Biochemist: What is the starting design, and how does it sit on the target?

The target is an anti-sigma factor from Kineosporia, possibly just one domain: MSTIRGRQRSDLFDRNEQADVPGRRPDVVDLRVPADPAYLAVVRTAAAGLGTRLDLTLDEIEDLRIAVDEACSLLLGGRSHPGRTLEAAFEVGLIGSQHLSVTISGPVADLPREASFSWSVLRALAGDVITGGTSTGAWIKLSVPGRAER

The starting design is a 78-residue minibinder: DHVEYARANPGRVRPLLEHMRTVARHQGNAEMAERVSRHLETLAALVAAGPDPSLDGPTEELMTQLLDDLPEIKAAAQ

Modelled complex:
């Protein structure tokens, strides 16, 4: 992944020329874990860390963690799927944009009907929620609305 | 079915209610915080009692009010 502009190993200097070219392609953080409820904490932690990087408030970060956890749970159906993976692709906006979205893919293809309680929670906490099928399962995409959208 | 979901998923409903109470307190909304505290008691009773039909009404109320309150907390978060 990316230690792209960073602080990495060579120098501890800040490079700030990246500041603020809104509309450039987002950074992507891809995470792949076993498709097993035991690994959901890893996905929640990544979401929280990215939310912190984007200066979301603590309450917004907890909204995100709950939404991510619910989406992952739907894609696992509450059980372990040996040999299968749960994948989360986070699209991280530029510094200052506060845009974050995540597409989570998992093995359960027959998600609950969109009128269920789970979908109501997701839509309330994550703003936009969309879903689709794949050849091996399904995906759910969550977007965190920016502050200007309030 | 809200009651069925709560019975099957108390470990998902409880953290949501706890979060809502925390946010309500941050917003100075004591009425919502107290309402959510009562819902946490209902959820605890549901878990302890197992399939007790006398809890169906209170559980439906809990879940309905949760869904009504959740967008309000988000909207007020600025």
């Amino acid at each position: 992944m990316s230690t792209i502009r960073g602080r990495q190993r060579s120098d501890l200097f800040d490079r700030n020329e990246q500041a603020d070219v809104p509309g450039r392609r987002p950074d992507v953080v891809d995470l792949r874990v076993p498709a097993d409820p035991a690994y959901l904490a890893v996905v929640r932690t990544a979401a929280a860390g990215l939310g912190t990087r984007l200066d979301l408030t603590l309450d917004e970060i907890e909204d995100l963690r709950i939404a991510v956890d619910e989406a992952c749970s739907l894609l696992l159906g509450g059980r372990s799927h040996p040999g299968r993976t749960l994948e989360a692709a986070f699209e991280v906006g530029l510094i200052g944009s506060q845009h974050l979205s995540v597409t989570i893919s998992g093995p359960v293809a027959d998600l609950p009907r969109e009128a269920s309680f789970s979908w109501s929670v997701l839509r309330a906490l994550a703003g936009d929620v969309i879903t689709g099928g794949t050849s091996t399962g399904a995906w759910i995409k969550l977007s965190v609305p920016g502050r200007a959208e309030r | 079915d809200h009651v069925e979901y709560a019975r099957a998923n108390p470990g998902r409903v409880r953290p949501l209610l706890e979060h809502m109470r925390t946010v309500a307190r941050h917003q100075g909304n004591a009425e919502m915080a107290e309402r959510v505290s009562r819902h946490l008691e209902t959820l605890a009773a549901l878990v302890a009692a197992g399939p007790d039909p006398s809890l169906d009404g209170p559980t439906e109320e809990l879940m309905t009010q949760l869904l009504d309150d959740l967008p309000e907390i988000k909207a007020a978060a600025q």

Structural biologist: Every structure and binding effect here is computed, with nothing measured. Binder helix 2 runs along an acidic target helix bearing D59, E62, D63, D69 and E70, with nonpolar I66 among them. Binder helix 4 covers the target's hydrophobic F117, V121, A124 and L125, while Y5 reaches in from binder helix 1.

Biochemist: What does Y5L/L16Y do?

Structural biologist: Y5 hydrogen-bonds to target E70 and S118 and leans on F117, while binder L16, in helix 2, meets target I66, F117 and V121. The pair is predicted to impair binding severely, leaving no reliable pose. Lost hydrogen bonds or crowding by the new tyrosine could be responsible.

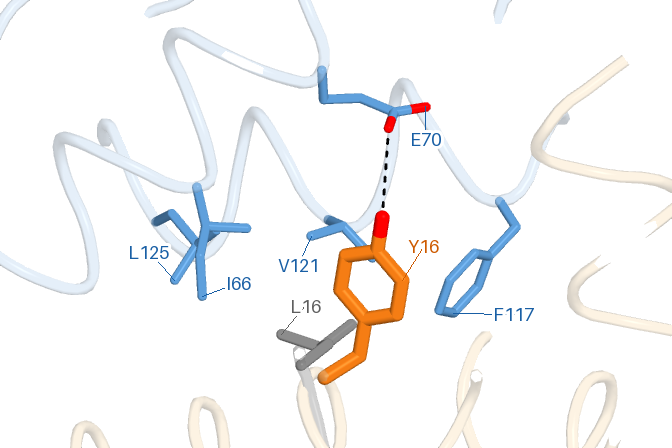
L16Y near target I66, F117 and V121, with the old side chain gray, the new one orange and target residues blue. Only one of the repeated predictions is pictured each time, with dashes for its possible hydrogen bonds; the text goes by what most predictions agree on, which may be fewer bonds.

Biochemist: And L66R/Q78D?

Structural biologist: L66, in helix 4, rests against target F117, and the binder's terminal Q78 only grazes target R150. This is expected to hurt badly, and the binder cannot be placed with confidence. I suspect the charge beside an otherwise nonpolar contact, though the mutations aren't separated.

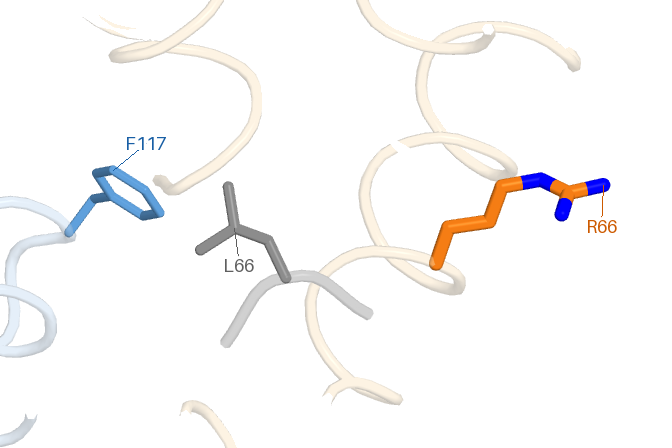
L66R beside target F117, with the mutant laid onto the earlier pose.

Biochemist: How about H26R/L66W?

Structural biologist: H26, in helix 2, hydrogen-bonds to target D59, and binder L66 touches target F117. Binding is predicted to be greatly impaired. No dependable complex emerges, so I can't tell whether arginine reaches the aspartate or tryptophan fits.

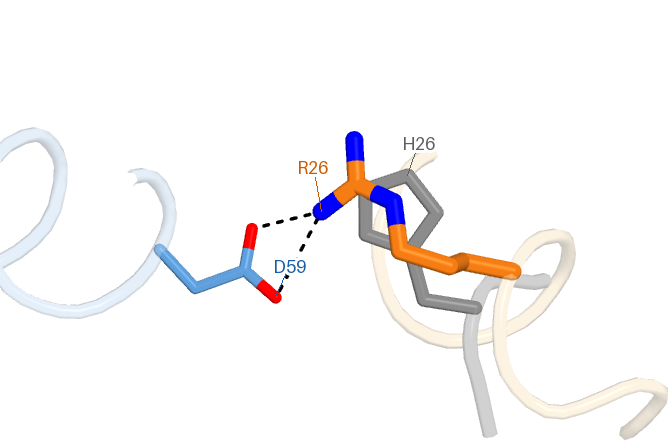
H26R beside target D59.

Biochemist: What happens with R12F?

Structural biologist: R12, in helix 2, forms salt bridges with target D69 and E70 and hydrogen bonds to S73 and the D69 backbone. Replacing it is predicted to improve binding, and this mutant becomes the current lead. F12 nestles against target I66, E70, F117 and V121. Covering that largely nonpolar patch probably repays more than salt bridges that compete with water.

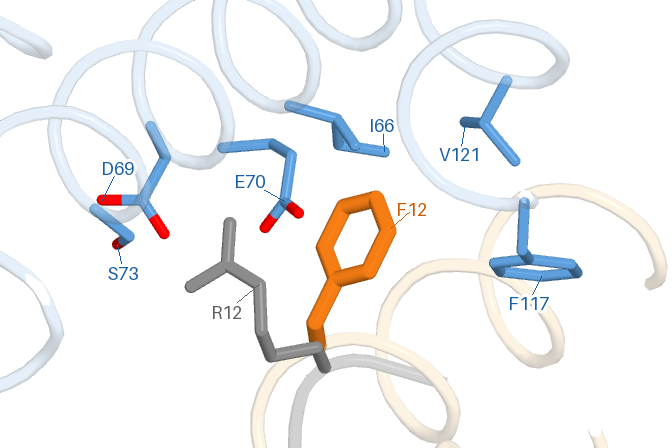
R12F among target I66, D69, E70, S73, F117 and V121.

Biochemist: With F12 in place, what about L66F?

Structural biologist: It changes the leucine lying against target F117, and is expected to hurt considerably. The new ring still touches F117, but binder Y5 loses its hydrogen bond to target S118, and binder L70 leaves target L125. The extra bulk may disturb the neighboring fit.

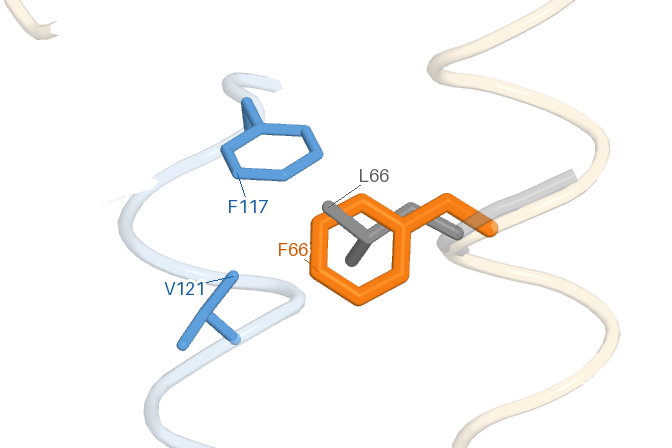
L66F near target F117 and V121.

Biochemist: And L16I?

Structural biologist: In the current lead, L16 contacts target I66 and V121. Isoleucine is predicted to impair binding. It keeps only V121, and binder F12 also loses target I66. The size is unchanged, so branching nearer the backbone probably gives a poorer shape match.

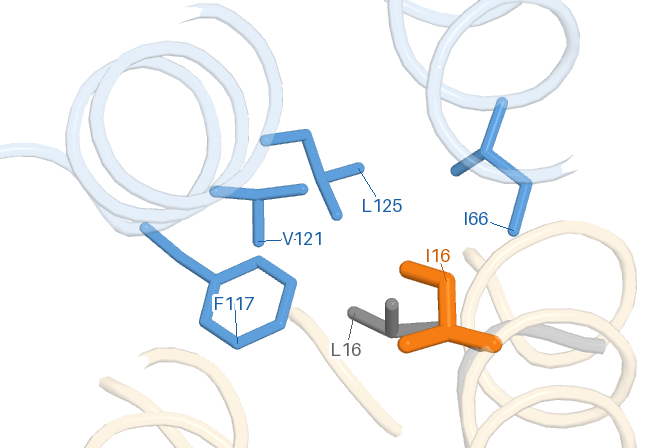
L16I near target I66, F117, V121 and L125.

Biochemist: What does L66W do by itself?

Structural biologist: Again the leucine against target F117 goes. This is expected to hurt greatly, with no trustworthy pose. It needs no accompanying H26R to do so, and together with L66F it suggests that the site has little room for aromatic rings.

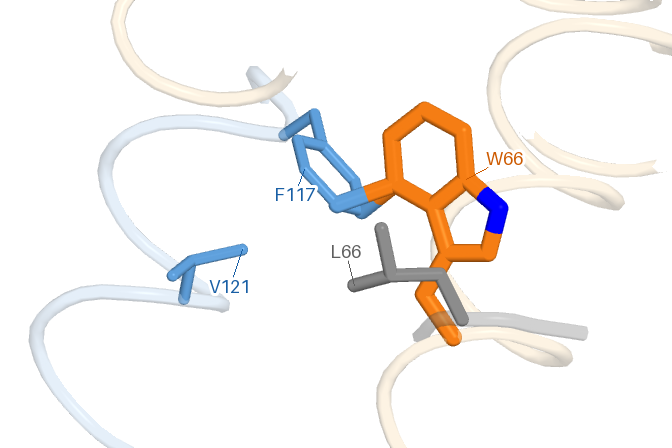
L66W near target F117 and V121.

Biochemist: How does L16H/L70V fare?

Structural biologist: L16 touches target I66 and V121, and binder L70, in helix 4, covers target V121, A124 and L125. A large impairment of binding is predicted, and the placement becomes uncertain. A polar ring and a shorter side chain could each weaken this hydrophobic cluster.

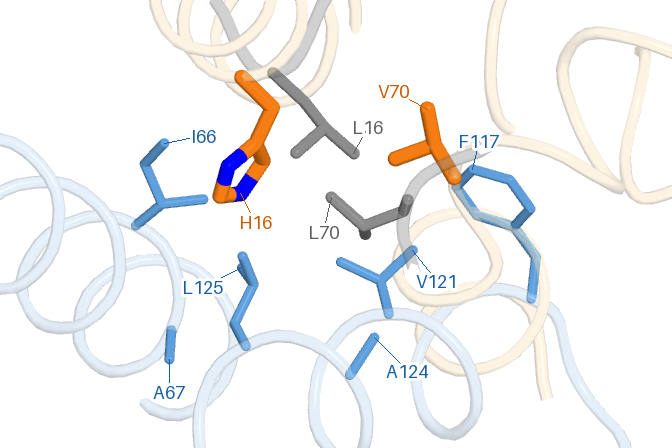
L16H/L70V laid onto the earlier pose, near target I66, V121, A124 and L125.

Biochemist: What about H2N/A77S?

Structural biologist: Neither H2, in helix 1, nor A77, in helix 4, touches the target consistently. Predicted binding is essentially unchanged, so the current lead stays. The replacements make no lasting contacts either, which probably explains it.

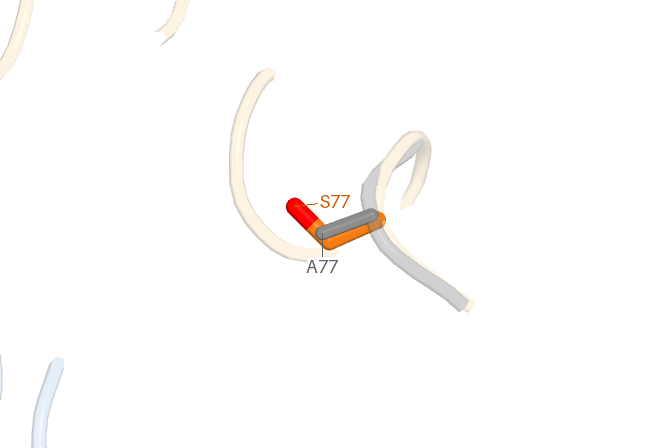
A77S, with no target residue close enough to draw.

Biochemist: And H19E/K74Y?

Structural biologist: H19, in helix 2, hydrogen-bonds to target D63 and lies against D59, E62 and I66. Binder K74, in helix 4, salt-bridges to target D63 and touches L125. The mutations are expected to hurt severely, and no convincing pose remains. Adding a negative charge and removing a positive one plausibly both work against this acidic surface.

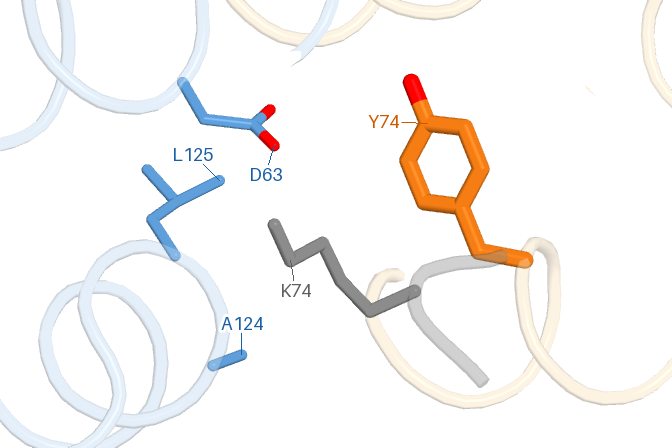
K74Y laid onto the earlier pose, near target D63, A124 and L125.

Biochemist: What comes of P15T/P71N?

Structural biologist: P15, in helix 2, just brushes target I66, as binder P71, in helix 4, does target A124. The pair is predicted to improve binding greatly and joins R12F in the current lead. T15 makes no steady contact, and N71 scarcely reaches A124. Elsewhere, binder H2, Y5 and H26 gain packing against target F117, E70 and D59 respectively, while binder L70 loses target V121 and L125, and Y5 its bond to target S118.

Those exchanges don't explain the gain. Proline lacks the backbone NH that helices use for hydrogen bonding, so its removal may let the helices settle better, but I can't credit either mutation alone.

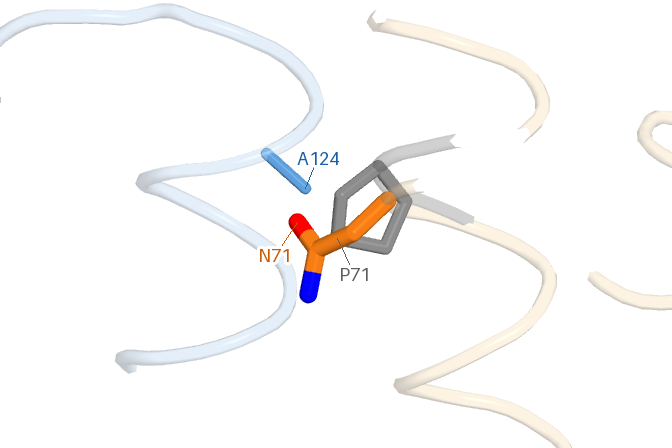
P71N beside target A124.

Biochemist: On that background, what does F12S/L67F do?

Structural biologist: F12 now lies against target I66 and E70, and binder L67, in helix 4, against target F117 and S120. This mutant is expected to hurt binding substantially. S12 has no stable contact, whereas F67 keeps the leucine's partners. That points toward lost packing at position 12, although F67 could also fit poorly.

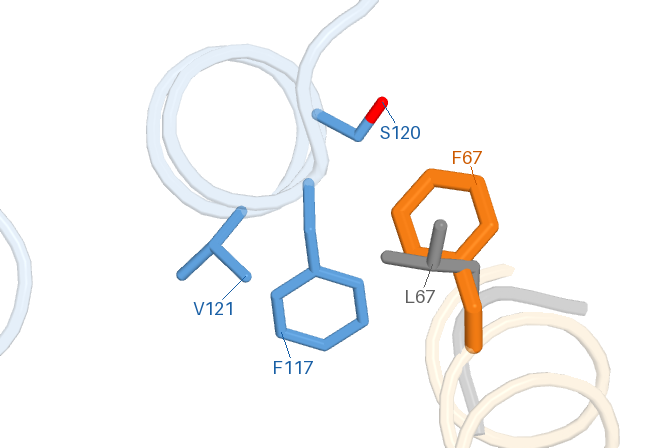
L67F near target F117, S120 and V121.

Biochemist: And L16W?

Structural biologist: L16 touches target V121 in the current lead. Tryptophan is predicted to impair binding sharply. It reaches target F117 as well as V121, but binder L66 loses its hold on F117. The large ring may gain its contact by displacing a neighbor.

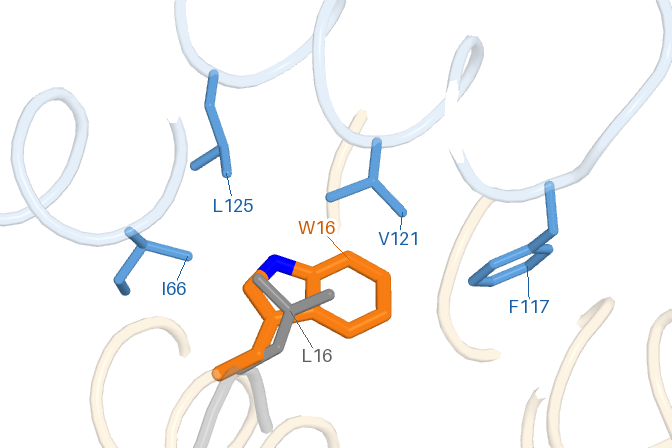
L16W near target I66, F117, V121 and L125.

Biochemist: What about K74E?

Structural biologist: K74 pairs with target D63 and now touches A124. Reversing the charge is expected to hurt a great deal. The binder shifts, and E74 forms a salt bridge with target R44 instead. Repulsion from target D63 probably disfavors the earlier arrangement.

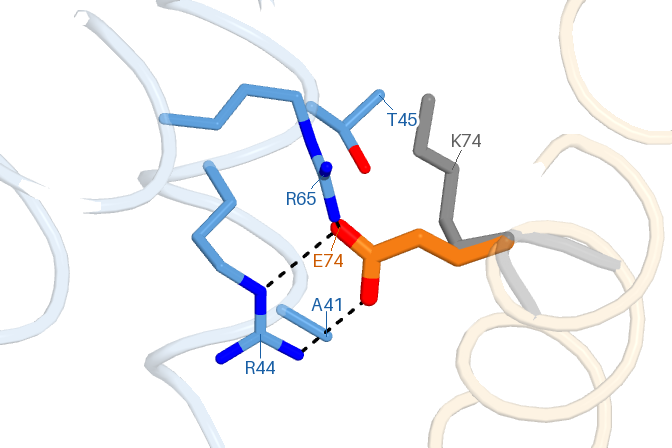
K74E near target A41, R44, T45 and R65, with the old binder laid onto the new pose.

Biochemist: How does Y5F fare?

Structural biologist: Y5 hydrogen-bonds to target E70 and rests on both E70 and F117. Binding is predicted to stay about level, and the current lead keeps tyrosine. F5 preserves the packing without the hydrogen bond, suggesting that the hydroxyl adds little.

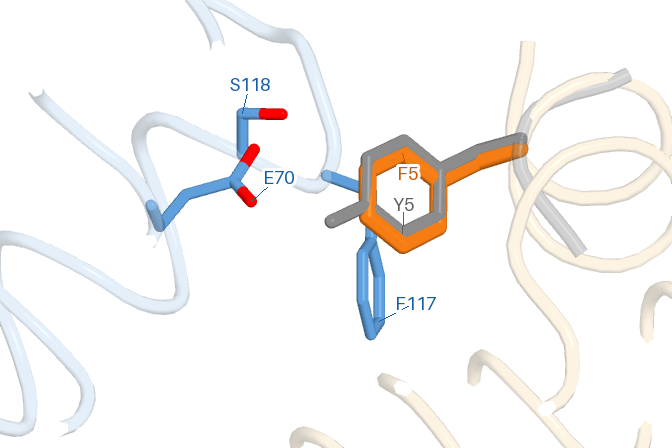
Y5F near target E70, F117 and S118.

Biochemist: And H19F?

Structural biologist: H19 sits among target D59, E62 and I66, hydrogen-bonded to D63. Phenylalanine is predicted to impair binding heavily. It touches all those residues but cannot make the bond, so it likely screens carboxylates from water without offering a polar partner.

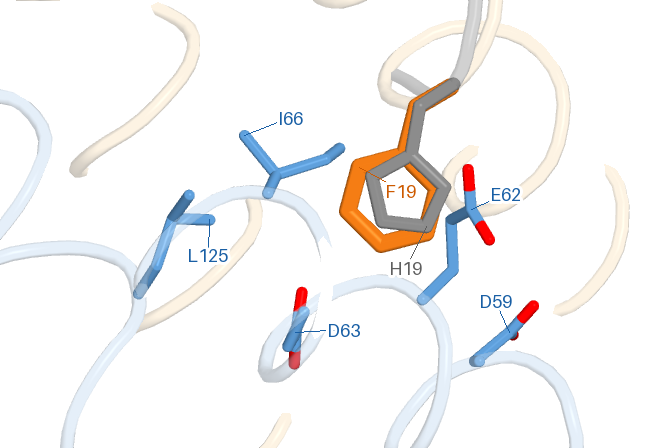
H19F among target D59, E62, D63 and I66.

Biochemist: What does Y5F/M63F do?

Structural biologist: Y5 meets target E70 and F117, and binder M63, in helix 4, also touches target F117. The combination is expected to hurt. Both new rings contact F117, but F5 loses target E70. Since Y5F alone is about neutral, M63F seems responsible, at least alongside F5, perhaps because a rigid ring adapts less readily than methionine.

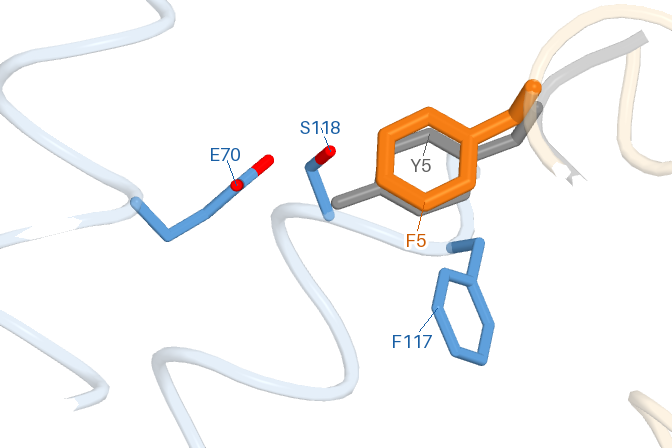
The Y5F mutation of this pair, near target E70, F117 and S118.

Biochemist: And F12M?

Structural biologist: F12 contacts target I66 and E70. Methionine is expected neither to help nor to hurt appreciably, so F12 stays. M12 touches target D69 instead, while binder D1 picks up target S116 and a hydrogen bond to the F117 backbone. Another sizable nonpolar residue may suffice here, though those added contacts could be compensating.

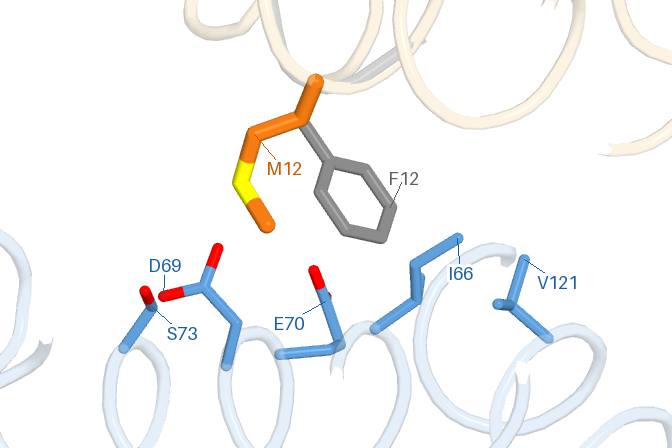
F12M near target I66, D69, E70, S73 and V121.

Biochemist: Which design comes out best overall?

Structural biologist: R12F/P15T/P71N, which is predicted to improve binding greatly over the start and has a confidently modelled interface.

Its sequence is: DHVEYARANPGFVRTLLEHMRTVARHQGNAEMAERVSRHLETLAALVAAGPDPSLDGPTEELMTQLLDDLNEIKAAAQ

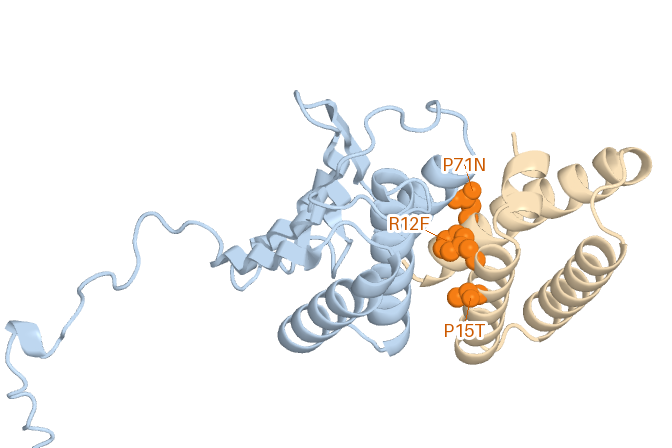
The whole final complex, with the target pale blue, the binder pale orange and side chains that differ from the start as orange spheres.

Biochemist: So what does this target want from a binder?

Structural biologist: The predictions favor a closely fitted hydrophobic surface beside polar partners for the acidic helix. Binder H2, Y5, M63, L66 and L67 gather around target F117, while binder L16 and L70 meet target V121 and A124. Leucine is preferred at binder positions 16 and 66, either tyrosine or phenylalanine serves at 5, and 12 favors phenylalanine or methionine over arginine. On the acidic side, binder H19 and K74 offer target D63 a hydrogen bond and a positive charge, while binder V23 and H26 meet target D59.

The predictions also favor replacing the binder's helical prolines at 15 and 71 together. They argue against aromatic bulk at binder positions 16 and 66, and probably 63, as well as isoleucine at 16, a nonpolar ring at 19 and a negative charge at 74.